Interviewer: The target is a DUF6318 domain-containing protein from Intrasporangium: MTSTSVAPTTSALRATTTVDPVLARIPAAARAETMEGAAAYAAFYLRQLNEASKAGDPTLLDGLAMASCPMCATFYNSVSSLQAERQHHVGDALKVTDFEPLSFVDGKRTALVRVKLYAVPIVDAAGRQVDTTEADSGAFVATLAYEGRWYISRLQVAK

The starting minibinder is: MLKQFFIQNRFPIKHLIETKGYSFEEIKKEFYKIFDDIVSESEDKEEYKKEFDEFLDEIEKKYGK

The two are predicted to dock like this:
Amino acid sequence: MTSTSVAPTTSALRATTTVDPVLARIPAAARAETMEGAAAYAAFYLRQLNEASKAGDPTLLDGLAMASCPMCATFYNSVSSLQAERQHHVGDALKVTDFEPLSFVDGKRTALVRVKLYAVPIVDAAGRQVDTTEADSGAFVATLAYEGRWYISRLQVAK
Amino acid sequence: MLKQFFIQNRFPIKHLIETKGYSFEEIKKEFYKIFDDIVSESEDKEEYKKEFDEFLDEIEKKYGK
């Protein structure tokens, strides 16, 4: 499994429409190299975080953020821990309520994504509740980088 | 919001200590770096700092050695 340099090339030749199922999920509106596309991509990333947590599957976040994004790494690790414990969120713990571009100067691209957080059960493989998320509301500021497509390069609390 | 975020992420900390053998001090150091990045442009950085310190104290009591 570790010698992955060969597999991507083969996959690109056979699955020209979708090389990675997660990347195929990116909405058309979130693909354009525009300020609106960047903001839509940031919203998509947070929606994917919710889906990954509901599935207990961190691969739903693969390729969406740069390794240099600390908060993105903690989100990936959170979902990895859910998977390792065979746990998942029951319901939508996070919903995007609004998003908009913030700053697009000198290659720096930021977007605001407003979210609402809900208290939902976290259950194990036996269906037993082992924890709960908490309700809140707030926003993230995402920094976007375009390298052939969008990536989250930084994610911060807004305020 | 930040407290909710770190509560959701306590399982990665538990895993690092119990399975990977990291000390709580190593994890705390890394989490302060993450915190500084997350709130670097916030007007409420001191309020977030208090919440973050409380979160790490709770984690230390539960999983620290």
């Amino acid at each position: 499994m570790t010698s992955t340099s060969v597999a991507p090339t083969t996959s690109a030749l056979r699955a020209t429409t979708t090389v990675d199922p997660v990347l195929a999920r990116i909405p058309a509106a979130a693909r354009a190299e525009t300020m609106e596309g960047a903001a839509a991509y940031a919203a998509f990333y947070l929606r994917q975080l919710n889906e990954a947590s509901k599935a207990g599957d961190p691969t739903l976040l693969d390729g969406l953020a740069m390794a240099s994004c600390p908060m993105c790494a903690t989100f990936y690790n959170s979902v990895s821990s859910l998977q390792a414990e065979r746990q998942h969120h029951v319901g939508d713990a996070l919903k995007v309520t609004d998003f908009e571009p913030l700053s697009f100067v000198d290659g720096k691209r930021t977007a605001l994504v407003r979210v609402k957080l809900y208290a939902v059960p976290i259950v194990d493989a036996a269906g037993r509740q082992v924890d709960t998320t908490e309700a809140d509301s707030g926003a993230f500021v995402a920094t976007l980088a375009y390298e052939g497509r969008w990536y989250i390069s930084r994610l911060q609390v807004a305020k | 919001m930040l407290k909710q975020f770190f509560i959701q992420n306590r399982f990665p900390i538990k895993h690092l200590i119990e399975t990977k053998g990291y000390s709580f001090e190593e994890i705390k150091k890394e989490f302060y770096k993450i915190f500084d990045d997350i709130v670097s442009e916030s007007e409420d950085k001191e309020e977030y700092k208090k919440e973050f310190d409380e979160f790490l104290d709770e984690i230390e009591k539960k999983y620290g050695k």

Designer: All structures and outcomes here are computed predictions, untested by experiment.

Interviewer: Binder Asn9, in helix 1, grazes target Thr74, Phe75 and Ser78, while loop residue Asp44 rests on target Lys159. Does N9K/D44W enhance binding?

Designer: No, predicted binding is essentially unaltered, so the starting design stays. Lys9 finds no lasting partner, and Trp44 simply takes over the contact with Lys159.

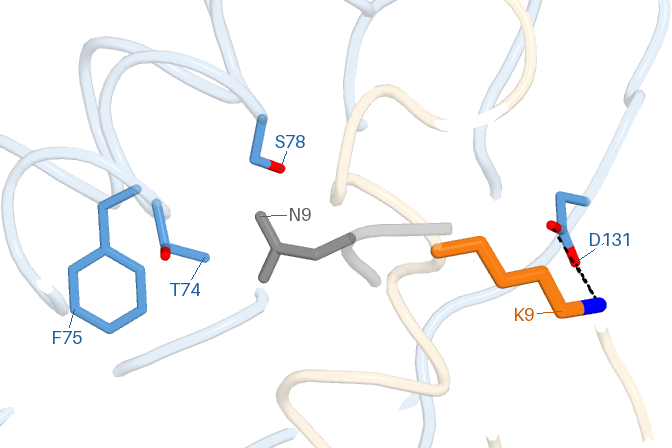
N9K near target Thr74, Phe75 and Ser78, with the old side chain gray, the new one orange and target residues blue. Dashes in these pictures mark polar contacts in a single prediction; a bond that most other predictions lack is treated as absent in the text.

Interviewer: In binder helix 2, Asp37 touches target Pro70, forms a salt bridge with Arg154 and a backbone hydrogen bond to Gln156. Binder Ile38 lies against target Met71 and Val157, pairing backbones with the latter. Is D37E/I38E better, worse or the same?

Designer: Far worse in the prediction, with no reliable placement on the target. Glutamate may be too long at 37, or its charge unwelcome among the hydrophobic neighbors of 38.

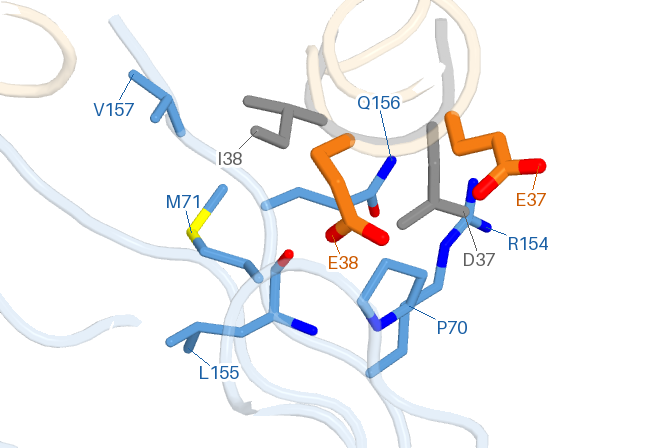
D37E/I38E with target Pro70, Met71, Arg154 and Val157.

Interviewer: Besides Asp37, take binder Ile7, which brushes target Glu134, and Glu41, loosely near target Lys108, Arg154, Gln156 and Lys159. What happens to affinity with I7V/D37A/E41R?

Designer: Predicted affinity falls, and the binding position is uncertain. Two acids disappear and a positive charge arrives beside a basic patch, a plausible mismatch.

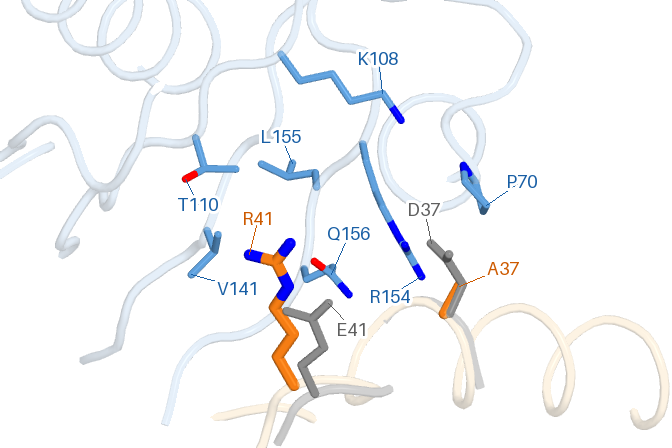
D37A and E41R near target Lys108, Arg154 and Gln156.

Interviewer: D37I/E41I replaces the same two acids near target Arg154. Is that enhancing, neutral or detrimental?

Designer: It is predicted to be strongly detrimental, again without a dependable docking. Isoleucine offers no charge to complement that patch, which may be why.

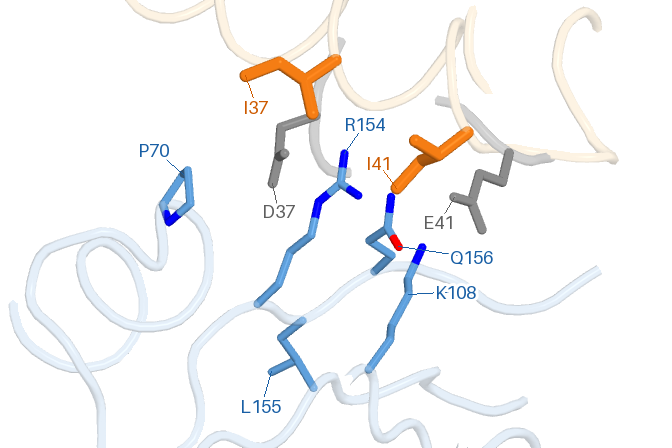
D37I/E41I laid onto the earlier pose, with target Lys108, Arg154 and Gln156.

Interviewer: Binder Met1 lies on target Gly138 and Phe140, with a backbone hydrogen bond to Asp136. Binder Ile34 covers target Pro70 and Thr74, and Glu43 skims target Lys159. Does M1V/I34L/E43T weaken binding?

Designer: No, modelled binding looks unaffected, and the changes are dropped. Val1 additionally reaches target Ala139 and Val157, Leu34 keeps the same partners, and Thr43 pairs backbones with Lys159. Extra contacts need not bring a gain.

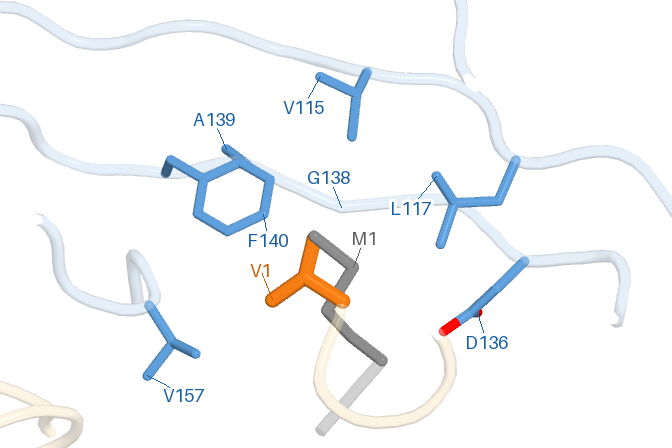
M1V with target Asp136, Gly138, Phe140 and Val157.

Interviewer: N9M/D37Y replaces the binder's asparagine near target Thr74 and its aspartate bridging to Arg154. Is binding enhanced?

Designer: No, it is predicted to diminish, and the complex is uncertain. Since lysine at 9 was tolerated, I suspect the bulky, uncharged Tyr37, though neither change appears alone.

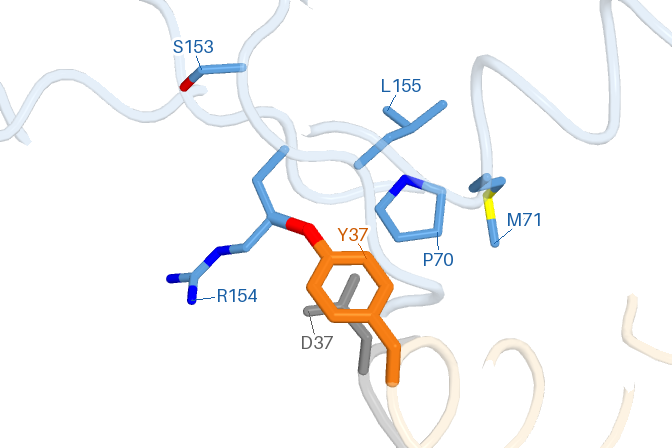
D37Y beside target Pro70, Met71 and Arg154.

Interviewer: Binder Phe5 sits against target Met71, Thr74 and Phe75, and Tyr48, in helix 3, against target Val157 and Lys159. Is F5W/Y48T better, worse or the same?

Designer: Much worse, by prediction, with no trustworthy arrangement. Tryptophan might crowd the site, while threonine might leave Val157 uncovered.

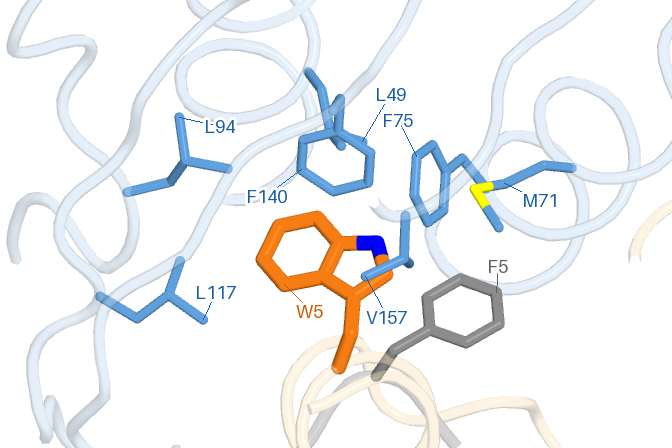
F5W among target Met71, Phe75, Phe140 and Val157.

Interviewer: In binder helix 1, Arg10 has no stable partner and Pro12 touches target Ser78 and Ser81. What does R10K/P12L do to affinity?

Designer: Predicted affinity rises, making this the best design so far. Lys10 forms a salt bridge with target Asp131, Leu12 lies on target Asn77 and Ser78, and binder Gln4 gains target Leu94 and Phe140. Removing a proline may also regularize the helix, but the changes share the credit.

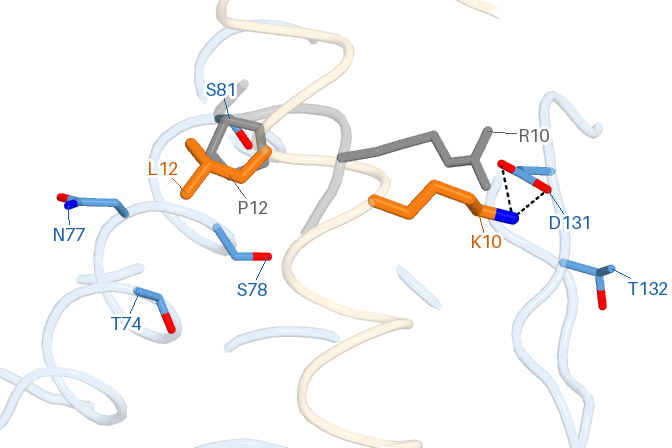
R10K/P12L with target Asn77, Ser78, Ser81 and Asp131.

Interviewer: In that design, binder Ile38 touches target Met71 and pairs backbones with Val157, while Asp44 only grazes target Lys159. How would you classify I38D/D44Y?

Designer: As severely detrimental in the model, with no settled placement. An aromatic at 44 was tolerated earlier, so the likelier trouble is a charge against Met71, echoing the glutamate at 38.

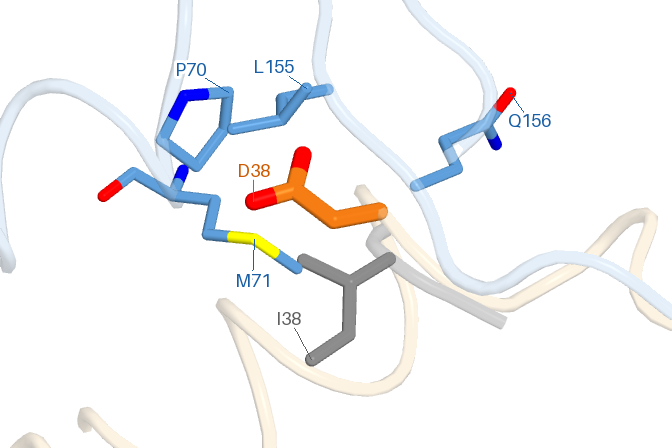
I38D laid onto the earlier pose, with target Pro70, Met71 and Gln156.

Interviewer: Binder Phe11 lightly touches target Ser81, Leu82 and Gln87. Does F11L/D37H/I38L, which also alters the residues facing target Arg154 and Met71, weaken binding?

Designer: Yes, predicted binding drops sharply, and the docking is unreliable. Both leucines preserve hydrophobic character, whereas histidine cannot supply aspartate's negative charge, making it my main suspect.

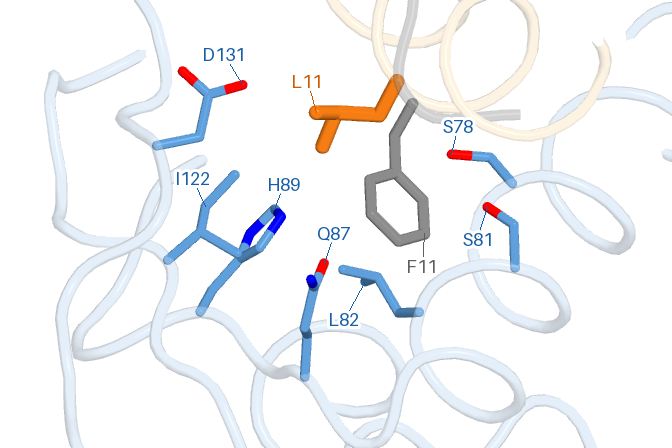
F11L near target Ser81, Leu82 and Gln87.

Interviewer: Binder Gln4 now lies against target Leu94, Leu117 and Phe140. Binder Gln8 touches target Phe75 and Ser78 and hydrogen bonds to Ser53 and Ser78. Does Q4I/Q8M enhance binding?

Designer: Yes, predicted binding is greatly enhanced, and this becomes the best design so far. Ile4 rests on Leu117. Met8 gives up the side-chain hydrogen bonds, keeps Phe75 and Ser78, and reaches target Leu49. Binder Phe5 also regains target Met71 and Phe75. This largely hydrophobic surface probably prefers nonpolar side chains to amides, which are costly to pull out of water.

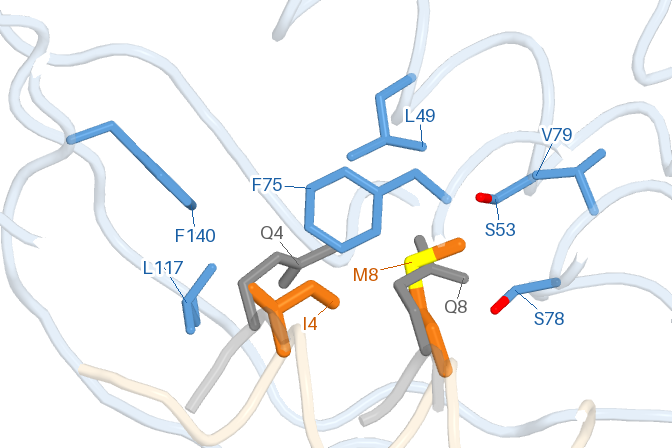
Q4I/Q8M among target Leu49, Phe75, Leu117 and Phe140.

Interviewer: M8H/F31L/E43D alters that methionine, along with binder Phe31, which brushes target Thr74, and Glu43, now backbone-paired with target Lys159. Better, worse or the same?

Designer: The prediction is worse. His8 adds a hydrogen bond to target Ser78 but loses Leu49, and neither Leu31 nor Asp43 holds a contact. As with glutamine, a polar group at 8 seems a poor trade for hydrophobic reach, though the other changes may contribute.

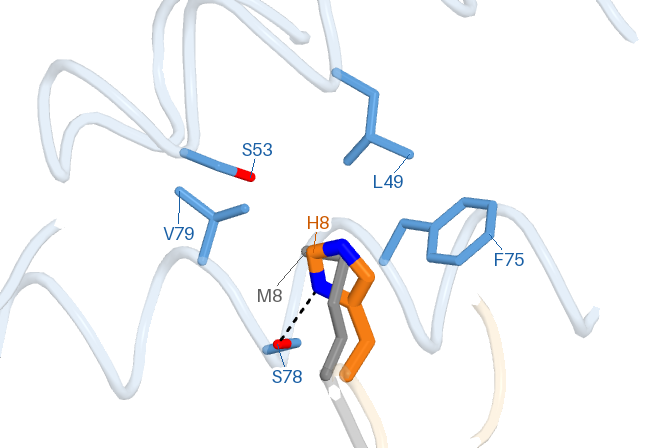
M8H with target Leu49, Phe75 and Ser78.

Interviewer: Binder Phe11 now rests on target Ile122 and Asp131, and Asp37 still bridges to target Arg154. What happens with F11I/D37G?

Designer: Computed affinity falls steeply. Ile11 touches target Leu82 instead, Gly37 holds nothing, and the following binder loop loses hydrogen bonds to target Gln156 and Lys159. The aspartate may help anchor that whole loop.

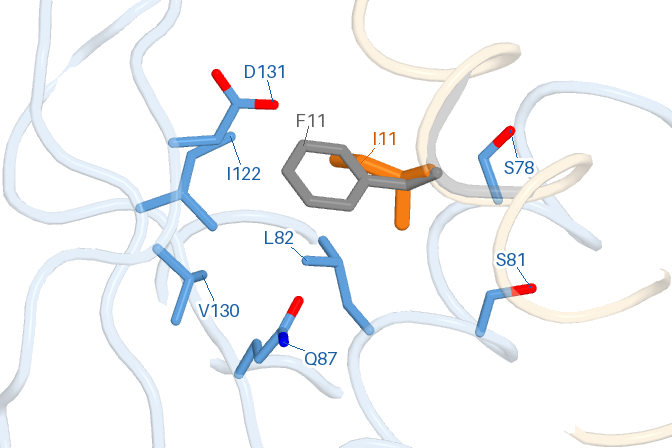
F11I with target Leu82, Ile122 and Asp131.

Interviewer: Binder Met1 covers target Gly138, Ala139 and Phe140, Leu12 sits on target Asn77 and Ser78, and Phe31 skims target Thr74. Classify M1F/L12I/F31G.

Designer: Strongly detrimental, as modelled. Phe1 spreads onto target Val115, Ser137 and Val157, but Ile12 loses Ser78 and Gly31 makes no stable contact. Glycine may destabilize helix 2, and isoleucine's branching may fit less well at 12.

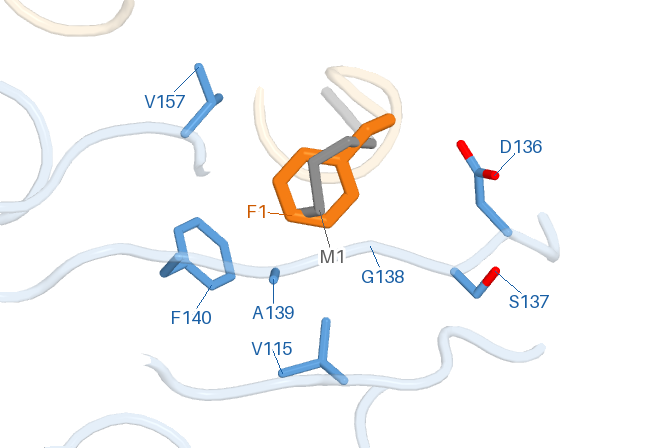
M1F with target Val115, Gly138, Phe140 and Val157.

Interviewer: L12F/I34N alters the same leucine and the binder isoleucine covering target Pro70 and Thr74. Does it weaken binding?

Designer: Yes, substantially in the prediction. Phe12 keeps only target Asn77, Asn34 keeps only Pro70, and binder Asn9 loses a hydrogen bond to Thr74. A bulky ring and a polar amide may both sit poorly against this target helix.

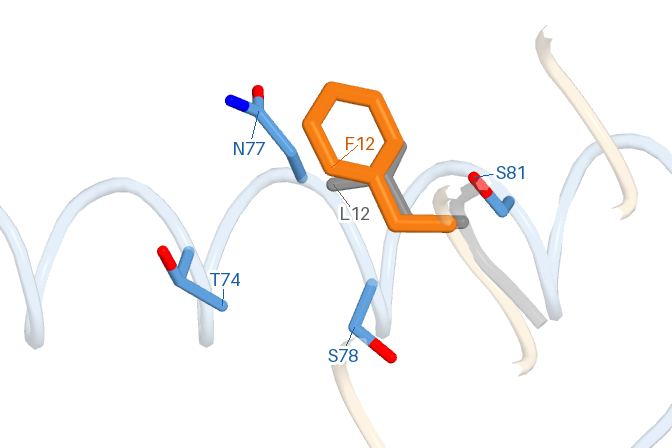
L12F near target Thr74, Asn77 and Ser78.

Interviewer: Binder His15 touches target Ser81 and hydrogen bonds to Glu85. Does M1L/H15L/I38Y, also replacing the residues on target Phe140 and Met71, enhance binding?

Designer: No, expected binding diminishes. Leu1 adds target Val115 and Leu117, and Tyr38 adds Phe140 and Gln156. However, Leu15 loses the Glu85 bond, and binder Phe5 and Met8 lose target Phe75 and Leu49, respectively. The added bulk may unseat helix 1.

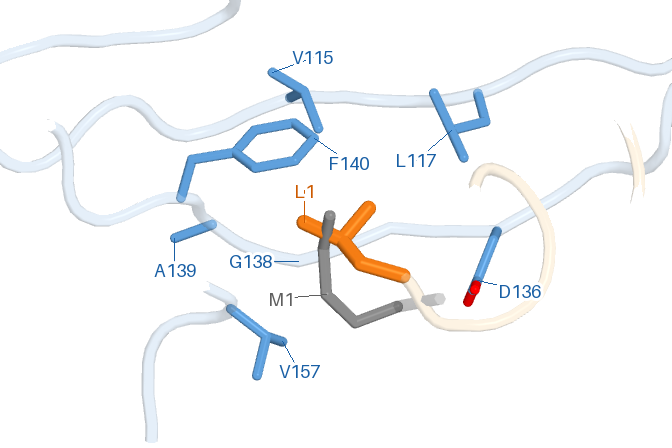
M1L with target Val115, Leu117 and Phe140.

Interviewer: Binder Ile34 lies on target Pro70 and Thr74, and Asp44 hardly meets target Lys159. Is I34V/D44E better, worse or the same?

Designer: Worse, the model predicts. Val34 keeps both partners and Glu44 rests on Lys159, so their own contacts don't explain it. Elsewhere, binder Leu2, Phe5 and Asn9 lose contacts, perhaps through a small shift.

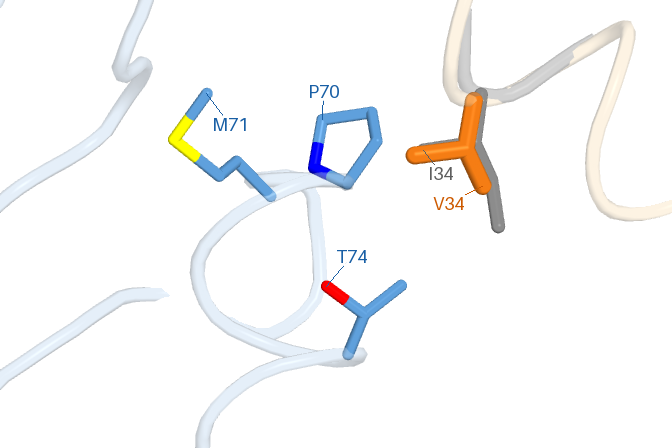
I34V with target Pro70, Met71 and Thr74.

Interviewer: Binder Met1 lies along target Gly138 to Phe140, Phe11 touches target Ile122 and Asp131, and loop residue Ser40 hydrogen bonds to target Arg154 and Gln156. What happens with M1G/F11P/S40A?

Designer: Predicted affinity rises, and these changes are kept. The binder shifts: Gly1 makes only faint contact, while Ile4 gains target Asp136, Gly138 and Phe140, which Met1 had touched. Pro11 sits on target Ser78 and Leu82. Ala40 nestles against target Val141 and Ala158 and pairs backbones with Val157. Smaller side chains may allow a closer fit, though no single change can be credited.

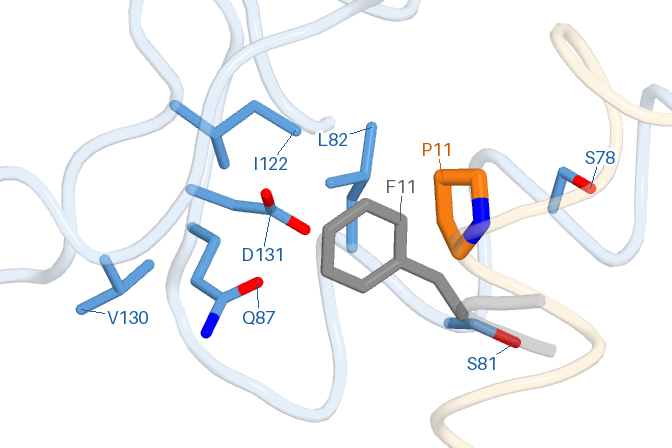
F11P with target Ser78, Leu82, Ile122 and Asp131.

Interviewer: Which design is best overall?

Designer: That one, carrying M1G/Q4I/Q8M/R10K/F11P/L12 in helix 1 and its terminus, with Leu12 from P12L, plus S40A. It is predicted to bind far better than the start, with a confidently modelled interface: GLKIFFIMNKPLIKHLIETKGYSFEEIKKEFYKIFDDIVAESEDKEEYKKEFDEFLDEIEKKYGK

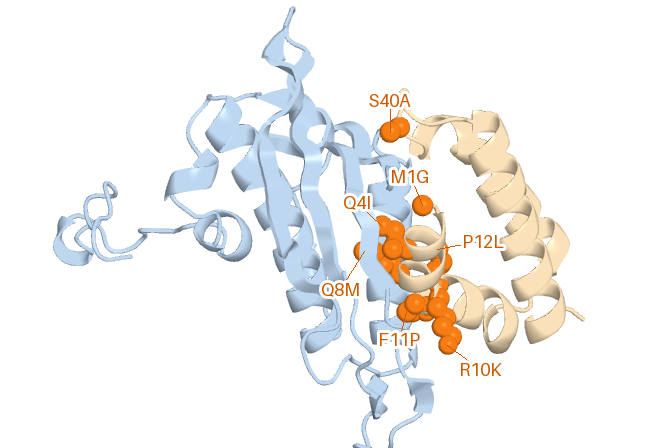
The final complex, with the target pale blue, the binder pale orange and side chains that differ from the start as orange spheres.

Interviewer: What does this target want from a binder?

Designer: The predictions favor a hydrophobic face on helix 1, with Ile4, Phe5 and Met8 covering target Met71, Phe75, Leu94, Leu117 and Phe140. Around it, they favor binder Leu12 on the target helix, Lys10 opposite target Asp131, and His15 bonding to target Glu85.

The other anchor is binder Asp37 against target Arg154. Every candidate replacing it fares worse, though always alongside other changes. Nearby, the predictions favor aliphatic residues like Ile34 and Ile38 over target Pro70 and Met71, and a small Ala40 pairing backbones with target Val157.

They argue against acids at binder position 38, polar side chains at 8 or 34, and simply adding bulk, since more contacts often bring no predicted gain.